The target was the competence protein from Salipaludibacillus neizhouensis, shown here as a single chain that may be one domain of the full protein. The binder was a nanobody, a single antibody domain that usually meets its target through three loops, CDR1, CDR2 and CDR3. Both chains are numbered sequentially from their first residue.

Target sequence: MTENVHSSYKITNNTVALVPSYRFDSSTRVYETKKDLYVKQPSLEMIKTACLDGFANYDGRREAAIQTGAKRKVPIAIYPNQDIYAFPTHSPTHFDCHWLFFAHIQGFTSPKNQPRQSIVTFSNGSKLLLPVSTSVLEKQMYRTSLCILRRNQYWEQSRRIQ

Starting nanobody sequence: EVQLVESGGGLVQPGGSLRLSCAASGFLIRFFAMSWVRQAPGKGLEWVSYINRGSNEINYADSVKGRFTISRDNSKNTLYLQMNSLRAEDTASYYCARLTFSGDEYDVWGQGTLVTVSS

Predicted structure:
Amino acid sequence: MTENVHSSYKITNNTVALVPSYRFDSSTRVYETKKDLYVKQPSLEMIKTACLDGFANYDGRREAAIQTGAKRKVPIAIYPNQDIYAFPTHSPTHFDCHWLFFAHIQGFTSPKNQPRQSIVTFSNGSKLLLPVSTSVLEKQMYRTSLCILRRNQYWEQSRRIQ
Amino acid sequence: EVQLVESGGGLVQPGGSLRLSCAASGFLIRFFAMSWVRQAPGKGLEWVSYINRGSNEINYADSVKGRFTISRDNSKNTLYLQMNSLRAEDTASYYCARLTFSGDEYDVWGQGTLVTVSS
């Protein structure tokens, strides 16, 4: 039985991770809270499209995150009003780049004797093996959390200006 | 600037109660697992309680189970420790601490608040 391959995908609050599919017929394996699916659309294109739906282009969202000190592998506020933030594990153009959605991450550990890999546990209890160290994930989690903090501070300040 | 500031310590009689607060600034407490850790005079650090970032996993040291309650209020960016039925052996400096996202270590500590349980 052949899995259905979708031509495109719209990021939602159920989106957990965007992963290279490693298949000839798709670019991205999308993990959702209750299912996964294969998509022809590249993950970076999904991110860029979702940013436009949120009334800002990807470049503007990337530049805002750089103000938090991130120079590479920049976290992106996709739908910040819905608490949807994602960060890449590699350069977004890297063939092995994974995108992780901050709100769904519960924790991560190193596999035994594999210090360059990580096992991420998501809030739904599922796990994903990643080709990056826990140090990389730790840094990306902090960068993303700072982006969220600064956005909250901006909105609080704006509401008080009358 | 990442900072944790404890308050609510003081002198209390055995059997009494205190509520400790830990105010966080420079980060959102809802994104981090947090612990209370105490240090009795002249002794090492003793873990007291833990709450994960989703507040759906809470653990206590056996010495405080049933008497202490950890909680947090994300809207106030504050962690709490409700301490009931206090005993002399609960006398210590109490610290709140933020765990790294991996949970491997504590990367931010408060300066502590002293609790003295004495008649």

Every structure and every binding effect described here was computed from models, and none has been tested in the laboratory.

In the starting model, the nanobody sat on a largely helical surface of the target. One part of that surface ran from F102 to F108, and another, from E138 to N152, offered M141, Y142, S145, I148 and L149. CDR1 supplied much of the contact. The binder's L28 packed against the target's L149, F31 lay against F102, S145 and I148, and F32 met Y142, while R30 formed a salt bridge with the target's D83. In CDR2, R53 rested on Q106. In CDR3, F101 packed among F108, E138, M141 and Y142, and its backbone hydrogen-bonded to E138. Its neighbor S102 touched F108 and also made a backbone hydrogen bond to E138. D107 hydrogen-bonded to Y142 but lay close to E138, which carries the same negative charge. This starting nanobody was the first reference.

The first variant carried two substitutions, F32W in CDR1 and F101W in CDR3. Both exchanged one aromatic side chain for a larger one, F32 at its contact with the target's Y142 and F101 in its pocket of F108, E138, M141 and Y142. Predicted binding was improved, and the double variant became the reference. W32 still packed on Y142. W101 kept its earlier contacts, added F102, and formed a backbone-to-backbone hydrogen bond with F108, while the side chain of R53 now hydrogen-bonded to the backbone of F102. The broader aromatic surface of tryptophan probably helped, but the two substitutions were made together, so neither can be given the credit.

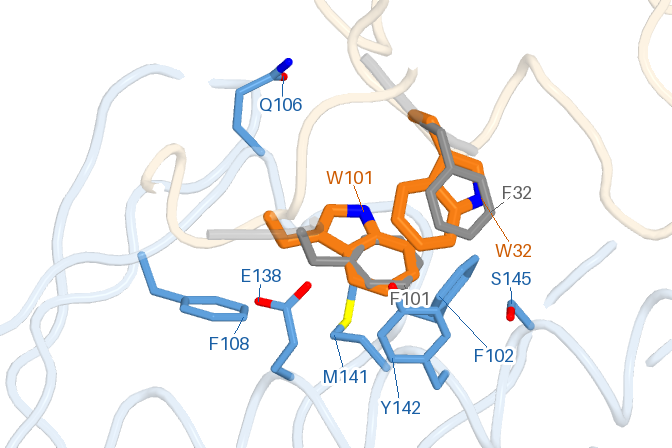
Close-up of F32W and F101W, with the old side chains in gray, the new ones in orange and the target's residues, including F102, F108, E138 and Y142, in blue. Each close-up shows one of several predicted models, with close polar atoms joined by dashes; some don't hold up in repeat predictions, and the text doesn't count them.

The next variant had one substitution, F31L in CDR1. F31 packed against the target's F102, S145 and I148, and leucine offered a smaller, non-aromatic but still greasy side chain. Predicted binding was again improved, and F31L was carried forward. L31 touched the same three residues. Around it, L28 gained contacts with I148 and N152, and W101 reached S145, although R53 no longer packed on Q106 and W101 lost its backbone hydrogen bond with F108. Leucine's smaller bulk may have let the neighboring side chains settle closer to the helix.

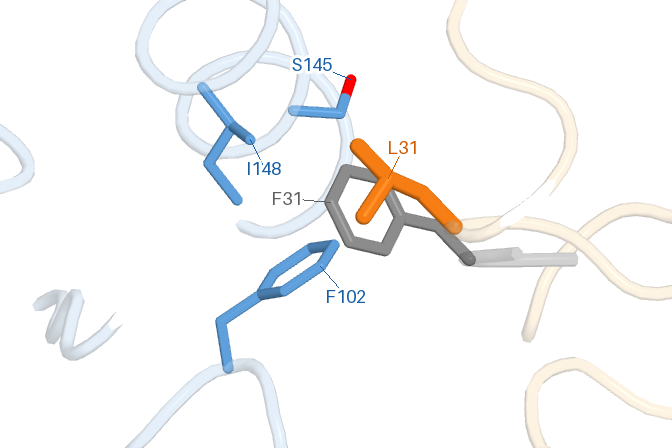
Close-up of F31L beside the target's F102, S145 and I148.

The same position was then changed from leucine to isoleucine, L31I. The two side chains contain the same atoms and are similarly hydrophobic, but isoleucine branches right next to the backbone, whereas leucine branches one carbon further out. L31 was packed on F102, S145 and I148 at the time. Predicted binding was sharply reduced, and the reference was kept. The model gave no dependable placement for this variant, so its contacts cannot be described. Since hydrophobicity hardly changed, the likeliest reason is shape.

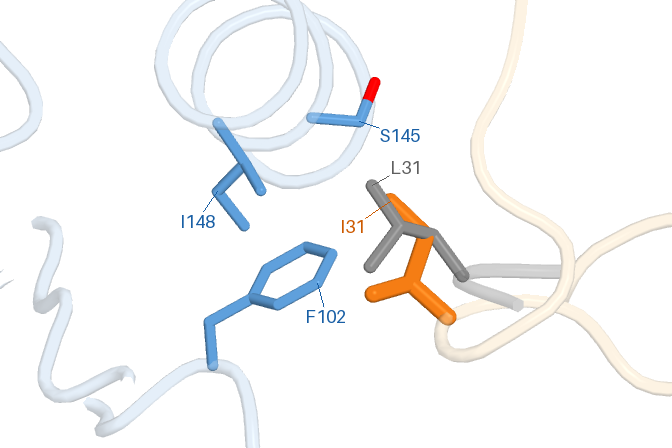
Close-up of L31I, with the target's F102, S145 and I148.

In CDR2, E57Q replaced a negatively charged side chain with a neutral one of nearly the same size. E57 sat at the edge of the interface, with only a marginal approach to the target's Q106. Predicted binding was essentially unchanged, and the reference stayed in place. Q57 did form a hydrogen bond to Q106, but at this fringe position the new bond apparently added little.

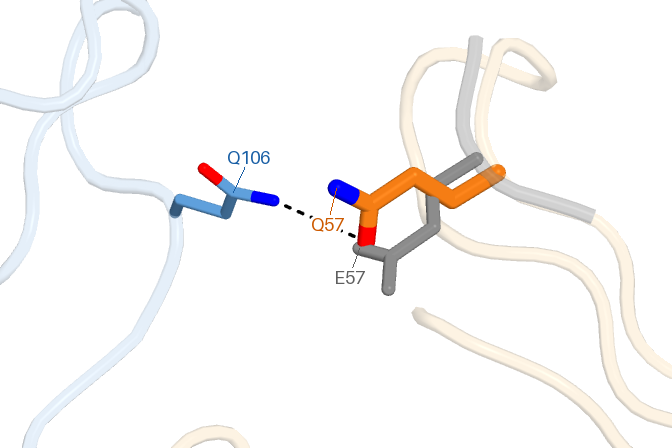
Close-up of E57Q near the target's Q106.

A CDR3 variant combined T100A with S102D. T100 came only loosely near the target's E138. S102 was more engaged, packing on F108 and hydrogen-bonding to E138 through both its backbone and its side chain. Predicted binding fell steeply, and the variant was set aside. No reliable pose emerged, so the new contacts are unknown. An aspartate at position 102 would place a negative charge beside the negative E138, which is a plausible cause, but the loss of T100's side chain could also have contributed.

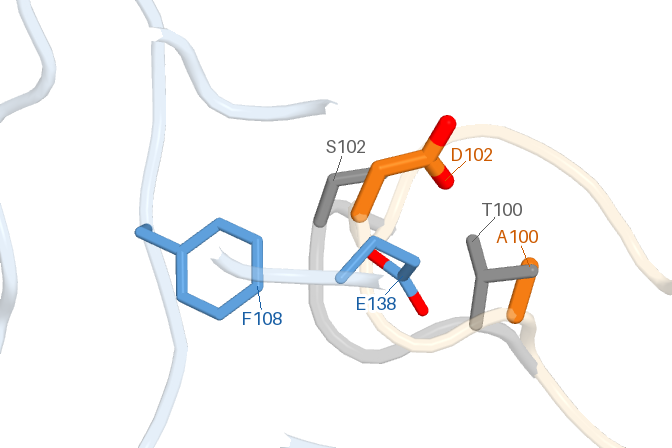
Close-up of T100A and S102D, with the variant laid onto the earlier design's pose near the target's F108 and E138.

R98S altered the base of CDR3, replacing a long, positively charged side chain with a short, neutral one. R98 had no lasting contact with the target. Predicted binding was nevertheless greatly reduced, and the reference was retained. S98 made no lasting contact either, and the only change recorded at the interface was that W101 no longer packed on S145. That single loss does not account for so large a drop. R98 may matter within the nanobody itself, but the contacts do not show how.

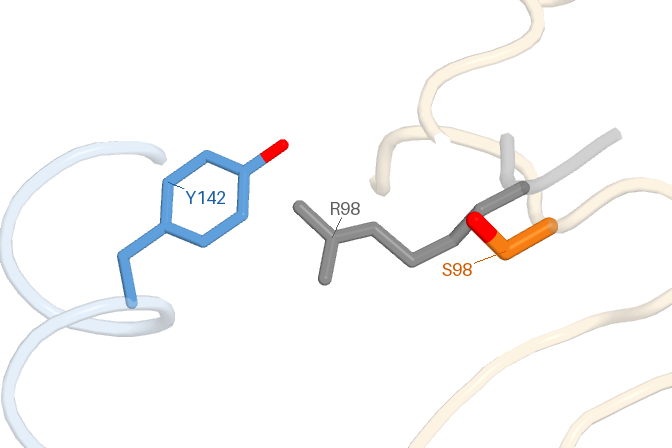
Close-up of R98S, with the target's Y142 as the nearest residue drawn.

Another CDR3 pair, T100S and W101F, trimmed two side chains while keeping their character, one a small hydroxyl-bearing residue and the other an aromatic. T100 still approached E138 only loosely, while W101 packed on F102, F108, E138, M141, Y142 and S145. Predicted binding was about the same as before, so the reference did not change. F101 kept all of those packing contacts except E138, along with the backbone hydrogen bond to E138, and S100 remained loosely placed. Elsewhere, E57 gained a hydrogen bond to Q106. An aromatic ring of either size seemed able to fill this pocket.

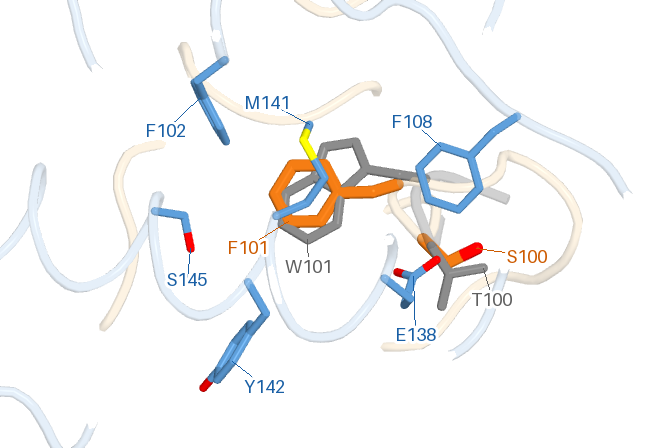
Close-up of T100S and W101F among the target's F102, F108, E138, M141, Y142 and S145.

The following variant joined R30F in CDR1 with S102E in CDR3. R30 formed the salt bridge with the target's D83, and S102 held its contacts with F108 and E138. Predicted binding dropped severely, and neither substitution was kept. Again the model offered no trustworthy pose. Phenylalanine cannot form a salt bridge, and glutamate brings a negative charge toward E138, so either change might explain the result. The pair does not separate them.

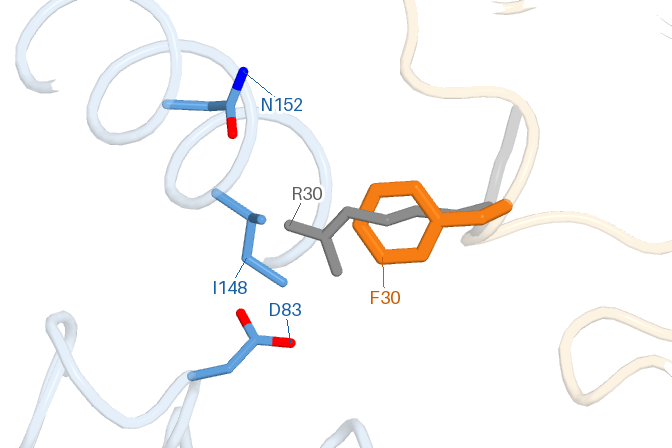
Close-up of R30F, with the variant laid onto the earlier design's pose near the target's D83, I148 and N152.

R53K, in CDR2, exchanged one positively charged side chain for another that is slimmer and ends in a single amino group. R53 packed on the target's F102 and hydrogen-bonded to the backbone of F102 and I105. Predicted binding was improved, and K53 entered the reference. Lysine kept those contacts and added a hydrogen bond to the backbone of A103. Its slimmer end may have suited this stretch of exposed backbone better.

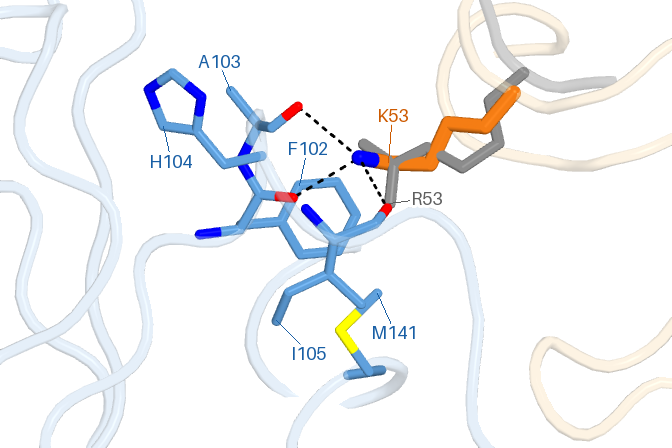
Close-up of R53K at the target's F102, A103, H104 and I105, with M141 nearby.

Position 53 was next given an aromatic side chain, K53F. Phenylalanine could in principle pack on F102, but it has no group able to hydrogen-bond to the backbone of F102, A103 and I105, as K53 did. Predicted binding was much reduced, and K53 remained. No dependable pose was obtained. The loss of hydrogen bonding, along with the positive charge, is the simplest explanation.

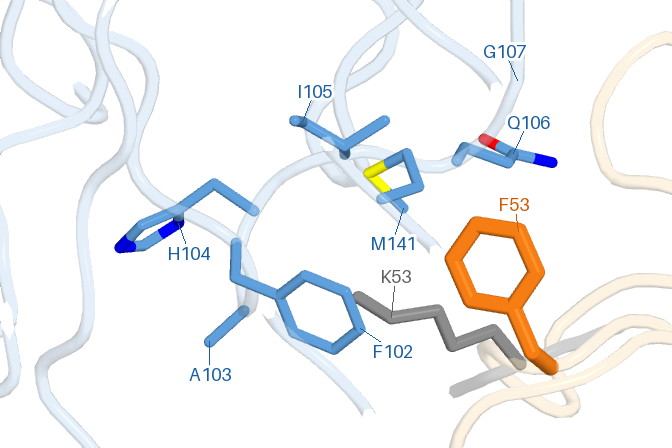
Close-up of K53F facing the target's F102 to G107 stretch, with M141 nearby.

D104Q, in CDR3, replaced a negative side chain with a neutral, slightly longer one. D104 had no lasting contact with the target. Predicted binding was essentially unchanged, and D104 stayed in the reference. Q104 made no lasting contact either, in keeping with a position that pointed away from the interface's main contacts.

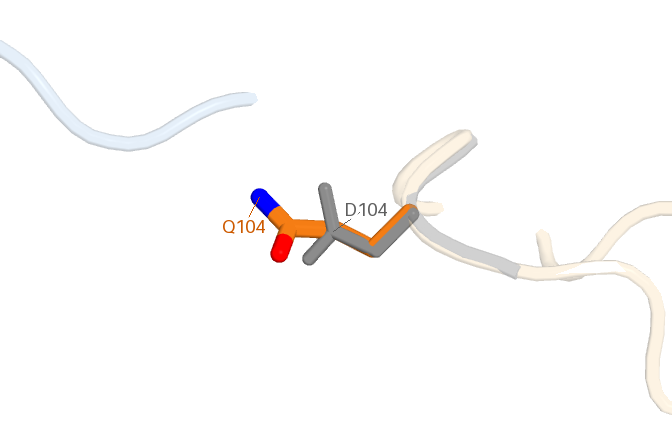
Close-up of D104Q, where no target residue lies close enough to be drawn.

L31Q returned to the center of CDR1 and tested a polar side chain of roughly leucine's size. L31 still packed on F102, S145 and I148. Predicted binding was heavily reduced, and the leucine was kept. The pose could not be trusted, so any new contacts are unknown. Glutamine would have to give up favorable contact with water to sit against F102 and I148, a likely penalty.

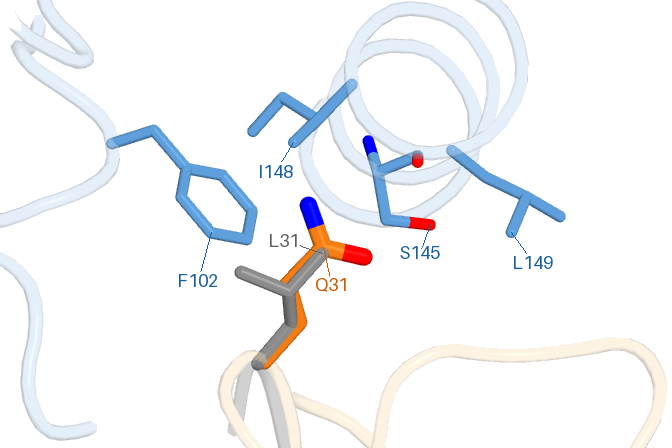
Close-up of L31Q, with the variant laid onto the earlier design's pose beside the target's F102, S145, I148 and L149.

W101F and D104Q were then combined. W101 was packed on F102, F108, E138, M141, Y142 and S145, with backbone hydrogen bonds to both F108 and E138, while D104 was still free of the target. Predicted binding came out level with the reference, which was left as it was. F101 again lost only E138 from its packing and kept its backbone hydrogen bond to E138. Its backbone bond to F108 disappeared, but S102 formed one instead. Q104 just grazed F108 and T109, K53 no longer packed on F102, and the S102 side chain lost its hydrogen bond to E138. These gains and losses may roughly have balanced.

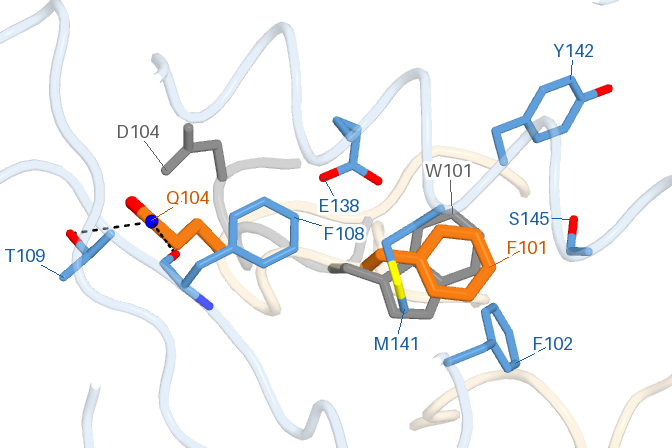
Close-up of W101F and D104Q, with target residues including F102, F108, T109, E138 and Y142.

L31I was examined again, this time in the reference that carried K53. L31 had the same three neighbors, F102, S145 and I148. Predicted binding was once more sharply reduced, and leucine was retained. As before, no reliable pose was found. The change at position 53 had not made isoleucine acceptable, which again points to the shape of the side chain.

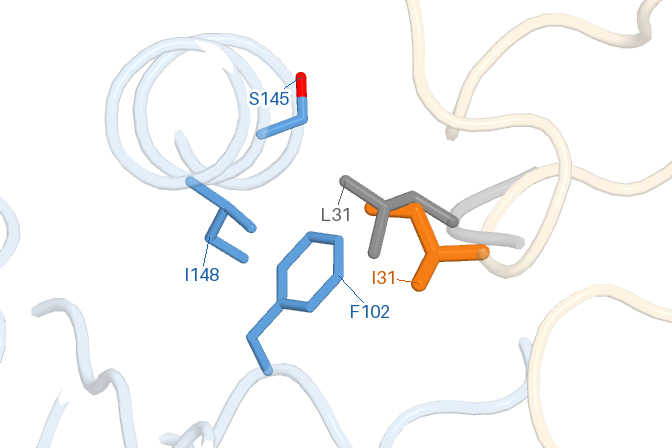
Close-up of L31I, with the variant laid onto the earlier design's pose near the target's F102, S145 and I148.

Another variant paired L28V with R30S, both in CDR1. L28 packed on I148, L149 and N152, and R30 held the salt bridge with D83. Predicted binding was strongly reduced, and the reference was unchanged. V28 touched only L149, and S30 had no lasting contact with the target. In CDR3, T100 lost its packing on E138 and S102 lost its side-chain hydrogen bond there. A shorter side chain at 28 and a missing positive charge at 30 both fit the result, and their shares cannot be told apart.

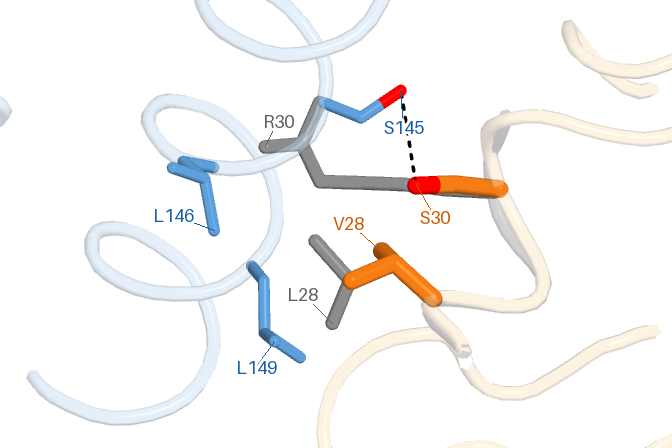
Close-up of L28V and R30S, with the old binder laid onto the new pose near the target's S145, L146 and L149.

The best design overall was therefore the nanobody carrying F31L, F32W, R53K and F101W. Its predicted binding was far better than that of the starting design, though the modeled interface itself earned only moderate confidence.

Final nanobody sequence: EVQLVESGGGLVQPGGSLRLSCAASGFLIRLWAMSWVRQAPGKGLEWVSYINKGSNEINYADSVKGRFTISRDNSKNTLYLQMNSLRAEDTASYYCARLTWSGDEYDVWGQGTLVTVSS

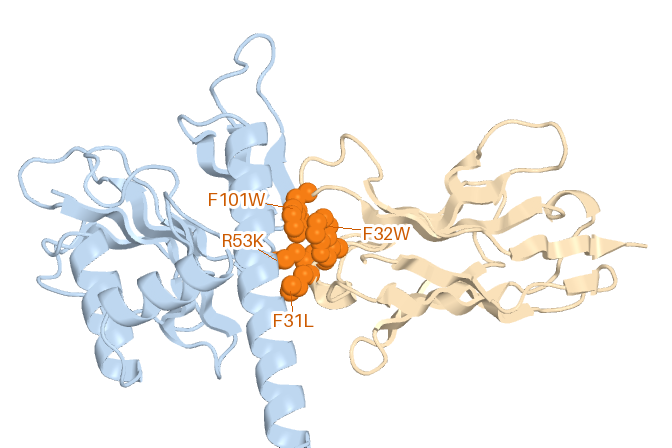
The whole final complex, with the target in pale blue, the binder in pale orange and the side chains that differ from the start shown as orange spheres.

For this target, the predictions favor a binder that places a compact greasy side chain against F102, S145 and I148. Position 31 filled that role, and the evidence there is the clearest: leucine was preferred to phenylalanine, while isoleucine and glutamine were both poorly tolerated. Being hydrophobic was not enough, because shape also seemed to matter. Position 28 supported the same helical face through I148, L149 and N152, and leucine is the safer choice there, although valine was tried only alongside a change at 30.

Position 53 calls for a positively charged side chain that can hydrogen-bond to the exposed backbone around F102 to I105. Lysine was preferred to arginine, and phenylalanine was strongly disfavored. Position 101 calls for an aromatic side chain to fill the pocket formed by F102, F108, M141, Y142 and S145. Tryptophan and phenylalanine came out about equal there in two paired variants, so the early gain from F32W and F101W cannot be assigned to W101. An aromatic residue at 32 also suits Y142, but tryptophan's advantage there was never isolated.

The predictions also favor keeping R30 opposite D83 and the small, polar S102 beside F108 and E138. Both variants that removed R30, and both that put an acid at 102, did badly, but each carried a second substitution, so these remain cautious lessons. R98 is best left alone, even though its contacts do not explain why. Positions 57 and 104 tolerated glutamine and seem to offer little to gain. The main things to avoid are a polar or backbone-branched side chain at 31, an aromatic at 53 and, more tentatively, added negative charge near E138.